User: I want to learn what makes a binder better against this target, one substitution at a time. These are the two chains.
Target, a DUF493 domain-containing protein from Campylobacterota: MGCNNRSAVVQMEEEYMTLIIEYKDKEDRAVICDEIGKVEEEFGVHPEVMHKRNPNGGGSFTIEFADEIYVHSRIPGEFIEKVLNDLEIEQCDER
Starting design, a 63-residue minibinder: NDLNAVLRDFIRSPGGASLFAKLSFSELREFMRLVRANPKGVSHKEQMDFLRAFIEKKVAEAQ

A model of the two together, with the target as the first chain:
């Protein structure tokens, strides 16, 4: 588990917020997929999730919080915090 | 998009994701609107400091 194997960005727009998680190794696909599913069950929400596979074995997961149920909720921020912490993304200083 | 860069760097900073989690979507949208209404001249670091202060204020008000 290297610090450069996973990265994440958060994007905020007027009507939605997005977490994009990028990975370099195909072994990380199942790890990230399982983490997203775990956090969805923990929070009882199912934001839209899109998965793209790159030819090099890496890829990205995009999680979009666009529903009205999120507007007055801390769930998007708490969801993002949990995912980043569990995947140890914020502990890397390779930014 | 300067705001997204600020959010990205803030969340990756020590303790940043934890502070970010204290805001609702609507509170974060309020912050976004305040930043966009600022005329200009606010540096990236100043915007990160402003976000931290904004969160601390919202947390104190929720008491």
């Amino acid at each position: 588990m290297g610090c450069n194997n996973r990265s994440a960005v958060v994007q905020m727009e007027e009507e939605y917020m997005t977490l994009i998680i990028e990975y370099k190794d195909k072994e990380d696909r199942a790890v990230i997929c399982d983490e997203i599913g775990k956090v969805e069950e923990e929070f009882g929400v199912h934001p839209e999730v899109m998965h793209k596979r790159n030819p090099n074995g890496g890829g990205s997961f995009t999680i979009e919080f666009a529903d009205e149920i999120y507007v007055h909720s801390r769930i998007p921020g708490e969801f993002i915090e949990k995912v980043l912490n569990d995947l140890e993304i914020e502990q890397c200083d390779e930014r | 998009n300067d705001l997204n860069a600020v959010l990205r760097d803030f969340i990756r900073s020590p303790g940043g994701a934890s502070l970010f989690a204290k805001l609702s979507f609507s509170e974060l949208r309020e912050f976004m609107r305040l930043v966009r209404a600022n005329p200009k001249g606010v540096s990236h670091k100043e915007q990160m400091d402003f976000l931290r202060a904004f969160i601390e204020k919202k947390v104190a008000e929720a008491q």
Where does the binder sit?

Advisor: It covers a target strand running from S7 to E13, the nearby Y16 and M17, and a helical stretch from Y70 to L84. The surface mixes nonpolar side chains (V10, M12, M17, V71) with acids (E13, E14, E78, E81). Every structure and every outcome we discuss is a computer prediction, not a measurement, and whether any of these designs really binds is unknown.

The binder's helix 3 does most of the work. F25 reaches the target's M12, Y16, Y70 and V71, S26 hydrogen-bonds to the backbone of V71, and R29, R33 and R36 gather around E14. On helix 1, N4 meets Q11 and M12, while I11 rests against V10. On helix 2, F20 touches M17 and G77, and A21 sits by E78 and E81. In the loop before helix 3, S24 lies against H72 and S73.

User: Start with M32V, on helix 3. What happens?

Advisor: M32V is predicted to bind more weakly, so the starting design remains the baseline. M32 lies against the target's E14. The model settles on no clear placement for the variant, so there are no new contacts to compare. Valine is shorter than methionine, and lost reach is a plausible reason.

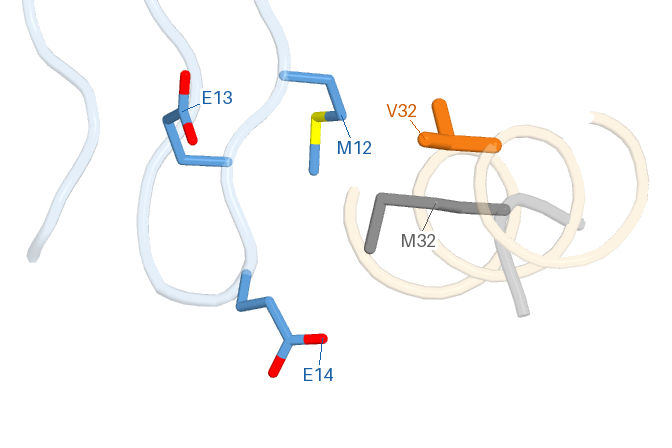
Close-up of M32V, with the old side chain in gray, the new one in orange and the target's M12, E13 and E14 in blue. In every panel, a dashed line is a polar contact in that particular model; only those that persist from model to model count as bonds in the text.

User: And S24T, in the loop between helices 2 and 3?

Advisor: This substitution is predicted to be helpful, and T24 joins the baseline. Both the old serine and the new threonine touch the target's H72 and S73, so the contact list alone doesn't explain the gain. Threonine keeps the hydroxyl and adds a methyl group, which may fill the space beside those residues a little better.

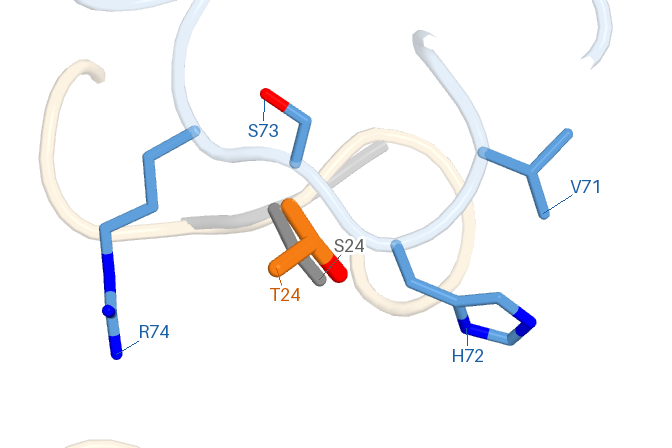
Close-up of S24T beside the target's V71, H72, S73 and R74.

User: Next, three together: L7Y on helix 1, L23Q in the loop and F25L at the start of helix 3.

Advisor: The trio is expected to reduce affinity, and the baseline stands. L7 and L23 make only slight contact with the target, but F25 is central: it touches M12, E15, Y16, M17 and V71, and its backbone pairs with that of S73. No reliable pose emerges for the variant. Leucine is smaller than phenylalanine and has no aromatic ring, so F25L may well contribute, but this round can't separate the three.

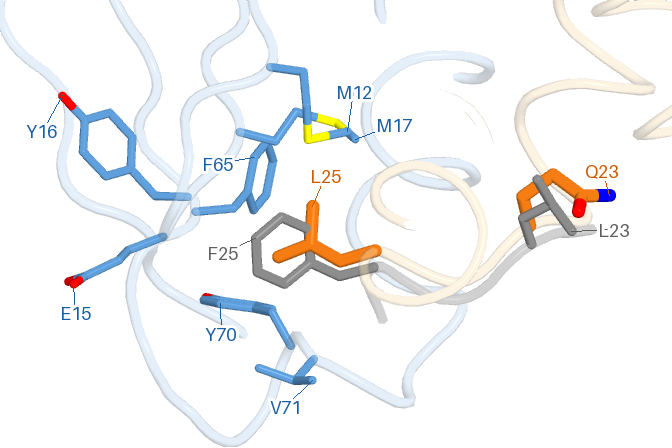
Close-up of F25L and L23Q near the target's M12, E15, Y16, M17, F65, Y70 and V71.

User: What about R8K on helix 1 with F25G and L28I on helix 3?

Advisor: That combination is predicted to be very harmful, so nothing is carried forward. R8 has no lasting contact with the target at this stage, whereas F25 has the broad contacts just described and L28 touches M12 and M17. The variant's position on the target is unclear. Glycine has no side chain to replace the phenylalanine ring, which is the likeliest source of trouble, though the blame can't be assigned for certain.

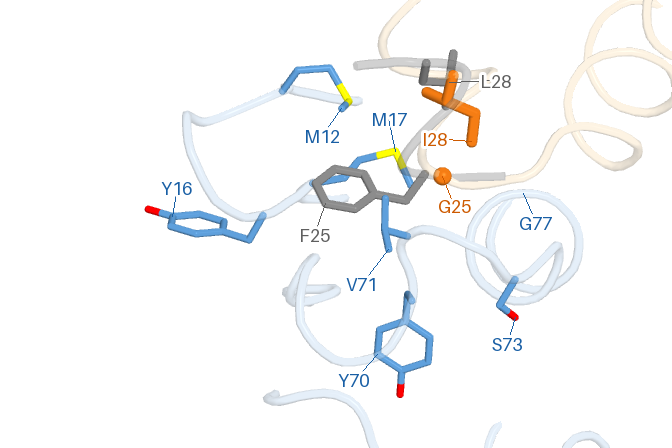
Close-up of F25G and L28I near the target's M12, Y16, M17, Y70, V71, S73 and G77.

User: Then A21E on helix 2, with S26D and L28W on helix 3?

Advisor: Much weaker binding is predicted, and the baseline is unchanged. A21 sits against the target's E78 and E81, S26 hydrogen-bonds to the backbone of V71, and L28 touches M12 and M17. The model gives no dependable pose for the new side chains. A21E would bring a negative charge towards two acids, so repulsion is a reasonable suspect, but the other two substitutions could be just as costly.

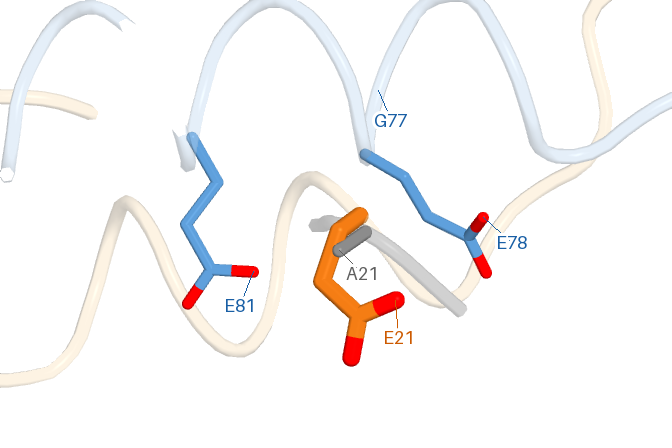
Close-up of A21E beside the target's G77, E78 and E81.

User: Now a single one, A17Q, near the start of helix 2.

Advisor: A17Q is predicted to bind more weakly, and A17 stays. The alanine only grazes the target's E81. Q17 does far more on paper: its side chain hydrogen-bonds to the backbone of E81 and it touches L84 and E90. Elsewhere, F25 loses its contact with M17. The added contacts don't explain the result; perhaps the larger side chain disturbs the fit.

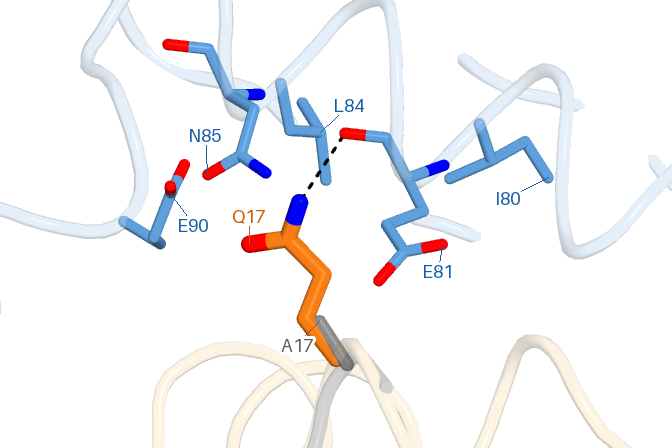
Close-up of A17Q near the target's I80, E81, L84, N85 and E90.

User: How does N1S at the start of the chain fare with L28T on helix 3?

Advisor: Together they are expected to enhance affinity, and both S1 and T28 enter the baseline. Residue 1 has no steady target contact before or after. At position 28, threonine touches M12 and M17 just as leucine does. F20 loses I80 and F25 loses E15, so contacts don't account for the improvement. Threonine is more polar than leucine, which may suit a partly exposed spot, but the pair was not separated.

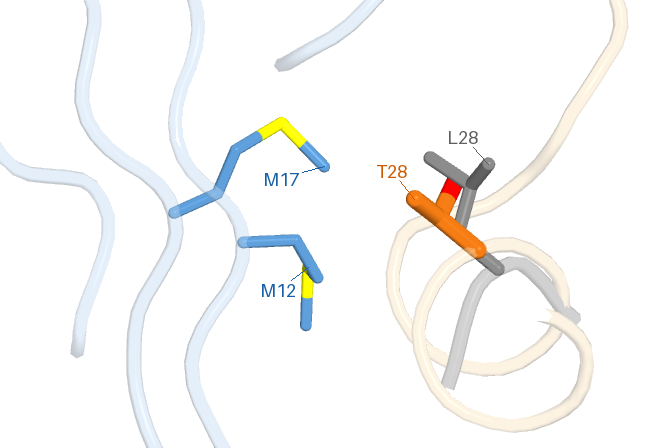
Close-up of L28T against the target's M12 and M17.

User: On that baseline, try R8A on helix 1, G41P in a loop and F50M on helix 4.

Advisor: The set is predicted to bind more tightly, and all three are kept. Only position 8 meets the target: R8 rests on V9, and so does A8. Positions 41 and 50 have no steady contact with it in either version. M32 loses E13 and E14, so the contacts again offer no clear explanation. One possibility is that alanine suits nonpolar V9 better than a charged arginine, but the gain belongs to the set.

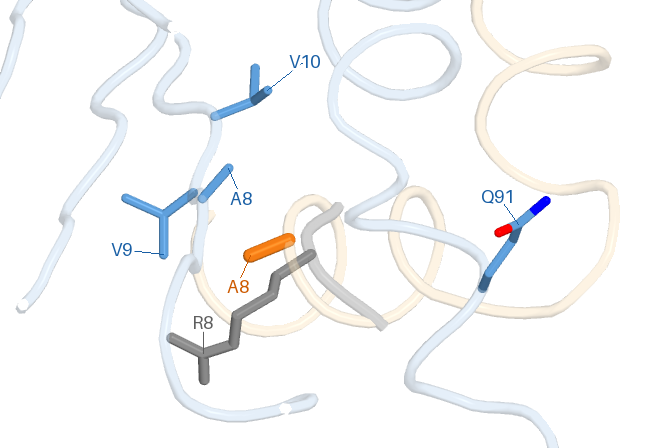
Close-up of R8A near the target's A8, V9, V10 and Q91.

User: What about T28Y with R36M, both on helix 3?

Advisor: This pair is predicted to be severely harmful, and T28 and R36 remain. T28 touches M12 and M17; Y28 keeps only M12. R36 grazes the target's E14, and M36 has no steady contact. The binder's L7 gains M12 and F20 gains I80, but its A8 loses V9, R12 loses a hydrogen bond to the backbone of the target's A8, and R29 loses M12. The bulk of tyrosine may shift the helix, while R36M removes a positive charge near acids; the round doesn't say which matters more.

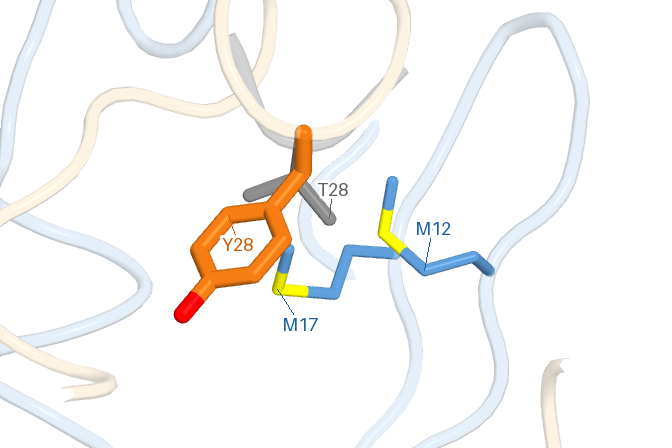
Close-up of T28Y beside the target's M12 and M17.

User: And K57R, on helix 4?

Advisor: It is predicted to be neutral, so the baseline keeps K57. Neither lysine nor arginine has a steady contact with the target here, and both carry a positive charge. A negligible effect fits such a conservative swap away from the interface.

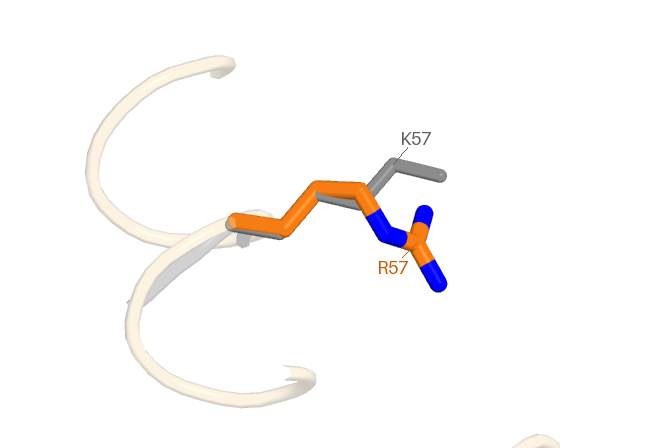
Close-up of K57R, with no target residue near enough to be drawn.

User: L23Q appeared earlier in a group. What does it do alone?

Advisor: Alone, L23Q is predicted to be harmful, so L23 stays. Leucine and glutamine both make only faint contact with the target's S73 and R74, so the contacts don't show why. Exchanging a nonpolar side chain for a polar one may cost something within the binder itself. The result also suggests that L23Q could have contributed to the earlier loss, although the baseline was different then.

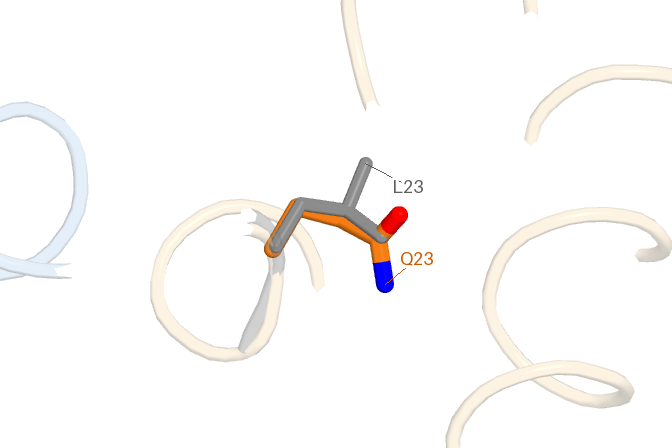
Close-up of L23Q, with no target residue near enough to be drawn.

User: What about R29Q, on helix 3?

Advisor: R29Q is expected to reduce affinity, and the baseline holds. R29 touches M12 and E14, and its side chain hydrogen-bonds to the backbone of E14. Q29 keeps that bond and M12 but loses the packing on E14. R33 also loses its salt bridge with E14, while R12 gains a backbone pairing with Q91. Glutamine has no charge, so a weaker attraction to the acidic E14 is a sensible reading.

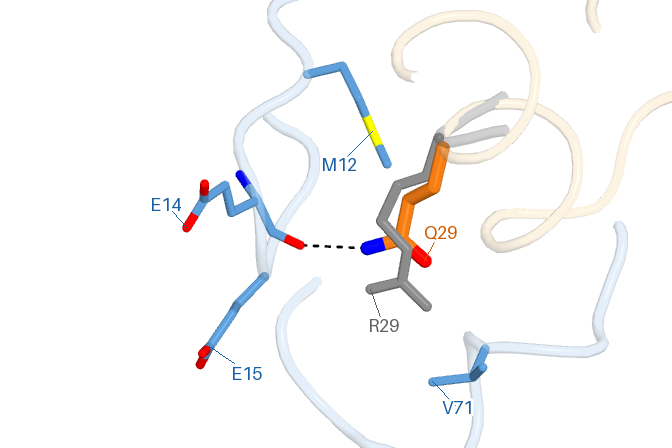
Close-up of R29Q near the target's M12, E14, E15 and V71.

User: And F25V together with R29N?

Advisor: The double substitution is predicted to bind more weakly, and neither is kept. V25 still touches M17 and V71 and gains P76, but M12, E15, Y16 and the backbone pairing with S73 are gone. N29 only brushes M12, losing E14 altogether. S26 loses its side-chain bond to V71's backbone, and R33 its salt bridge with E14. Both new side chains are smaller than the old, which fits the thinner interface, but their separate costs are unknown.

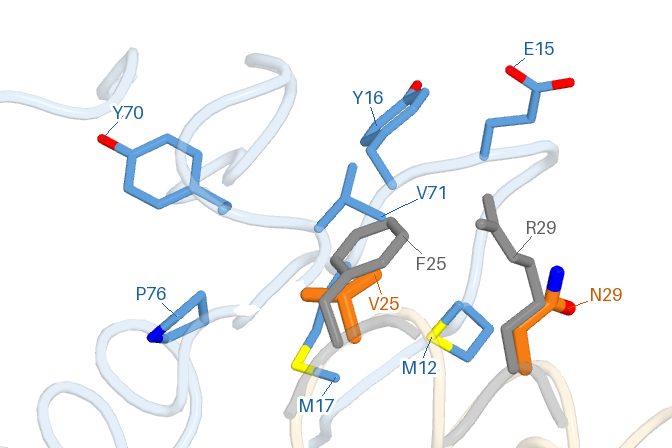
Close-up of F25V and R29N near the target's M12, E15, Y16, M17, Y70, V71 and P76.

User: Could an aromatic ring serve at that arginine's position, as R29F?

Advisor: R29F is predicted to be strongly harmful, so R29 remains. F29 still packs on M12 and E14, but the hydrogen bond to E14's backbone disappears, and so does R33's salt bridge with E14. Phenylalanine brings size without charge or hydrogen-bonding ability, which seems a poor exchange beside an acid.

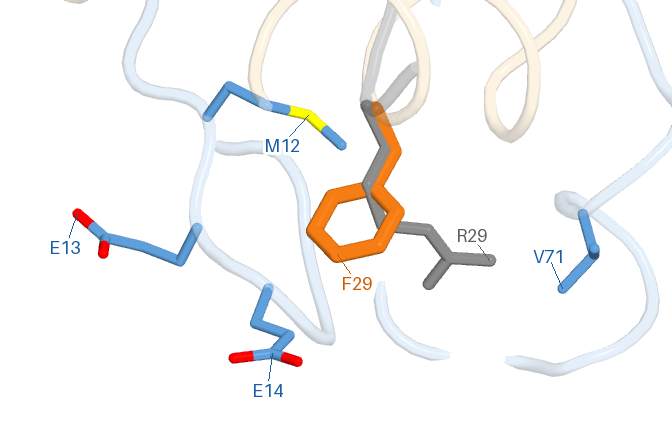
Close-up of R29F near the target's M12, E13, E14 and V71.

User: Next, G15Y in the loop before helix 2, with A17Y and A21K on the helix.

Advisor: Much weaker binding is predicted, and the baseline is unchanged. G15 has no steady target contact. A17 packs on E81 and its backbone hydrogen-bonds to E90, while A21 packs on E78 and E81. The variant has no trustworthy pose. A21K puts a positive charge near two acids, yet that doesn't rescue the group; crowding by the three larger side chains is a plausible reason.

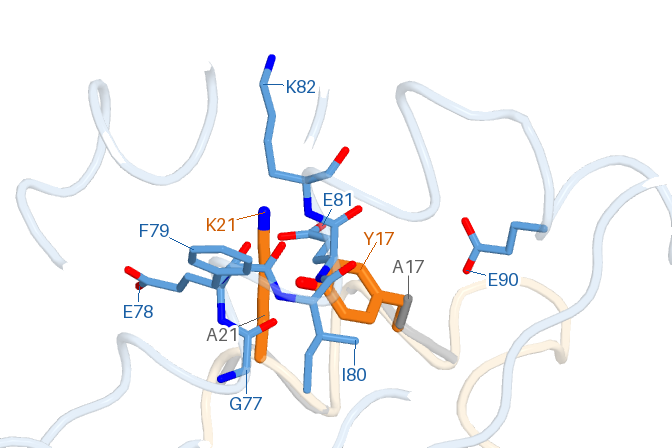
Close-up of A17Y and A21K laid onto the earlier design's pose, near the target's G77, E78, F79, I80, E81, K82 and E90.

User: And L7Q and I11M on helix 1, with F25S on helix 3?

Advisor: The trio is predicted to be highly damaging, and none of it is adopted. L7 and I11 both pack on the target's V10, and F25 keeps its wide set of contacts around M12, Y16, M17 and V71. Again the variant can't be placed with confidence. L7Q and F25S both replace nonpolar side chains with polar ones, which probably suits these greasy surfaces poorly, but no single culprit is isolated.

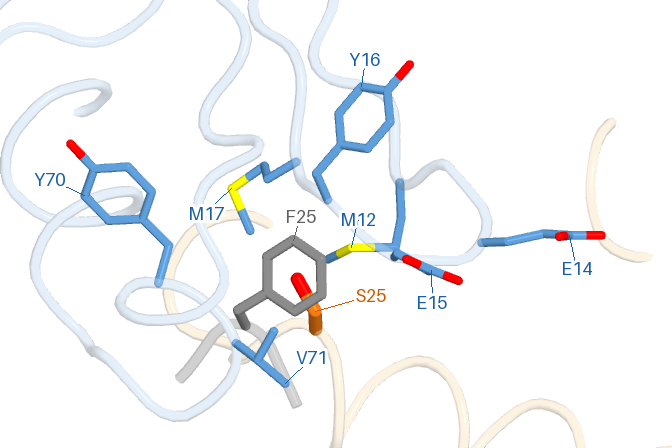
Close-up of F25S near the target's M12, E14, E15, Y16, M17, Y70 and V71.

User: Now L3V on helix 1, M32V again, and K57R again, all together.

Advisor: The combination is predicted to be helpful, and V3, V32 and R57 all join the baseline. Positions 3 and 57 have no steady target contact. M32 now packs on M12, and V32 does the same. I11 gains L84, F25 gains P76, and R36 gains a salt bridge with E13; R12 loses its bond to the backbone of the target's A8, and S18 loses one to E81. The added charge pairing may help. M32V alone looked harmful on the starting design, so its effect may depend on its surroundings, or its partners may outweigh it.

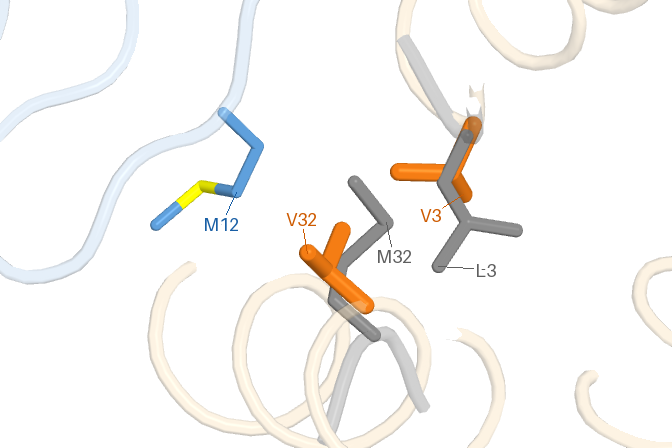
Close-up of M32V and L3V, with the target's M12.

User: Which design is the overall best, then?

Advisor: It is this last baseline, which is predicted to bind far more tightly than the starting design. It carries N1S, L3V, R8A, S24T, L28T, M32V, G41P, F50M and K57R.
Final design: SDVNAVLADFIRSPGGASLFAKLTFSETREFVRLVRANPKPVSHKEQMDMLRAFIERKVAEAQ

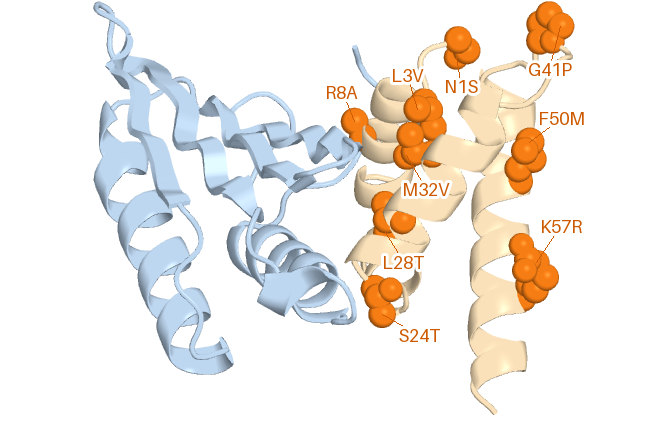
The whole final complex, with the target in pale blue, the binder in pale orange and the side chains that differ from the start as orange spheres.

User: So what does this target want from a binder?

Advisor: The predictions favor a large aromatic at position 25, where the final F25 spans M12, Y16, M17, Y70, V71 and P76. Leucine, glycine, valine and serine there all appear in losing rounds, though always with other substitutions. Next to it, S26 is worth keeping for its bonds to V71's backbone; its only replacement, aspartate, was tested in a group.

Facing the acids E13 and E14, they favor arginines. The evidence is firmest at 29, where glutamine and phenylalanine each lose on their own. R33 and R36 form salt bridges in the final model, but R33 was never changed and R36M was tried only alongside T28Y.

Small side chains look best on helix 2 near E78 and E81. At 17, glutamine loses alone despite extra contacts, and tyrosine loses in a group. At 21, both glutamate and lysine sit in losing groups, so neither charge has support there.

Threonine at 24 has clear support against H72 and S73, and L23 is better left nonpolar. Threonine at 28 sits in a winning pair, while isoleucine, tryptophan and tyrosine sit in losing groups. Valine at 32 depends on context. On helix 1, nonpolar I11 against V10 and L84, and A8 against V9, are sensible choices with less direct evidence.

What to avoid, then, is trimming F25, removing the charge at R29, or adding bulk on helix 2 just to collect contacts. More contacts don't reliably mean tighter predicted binding here.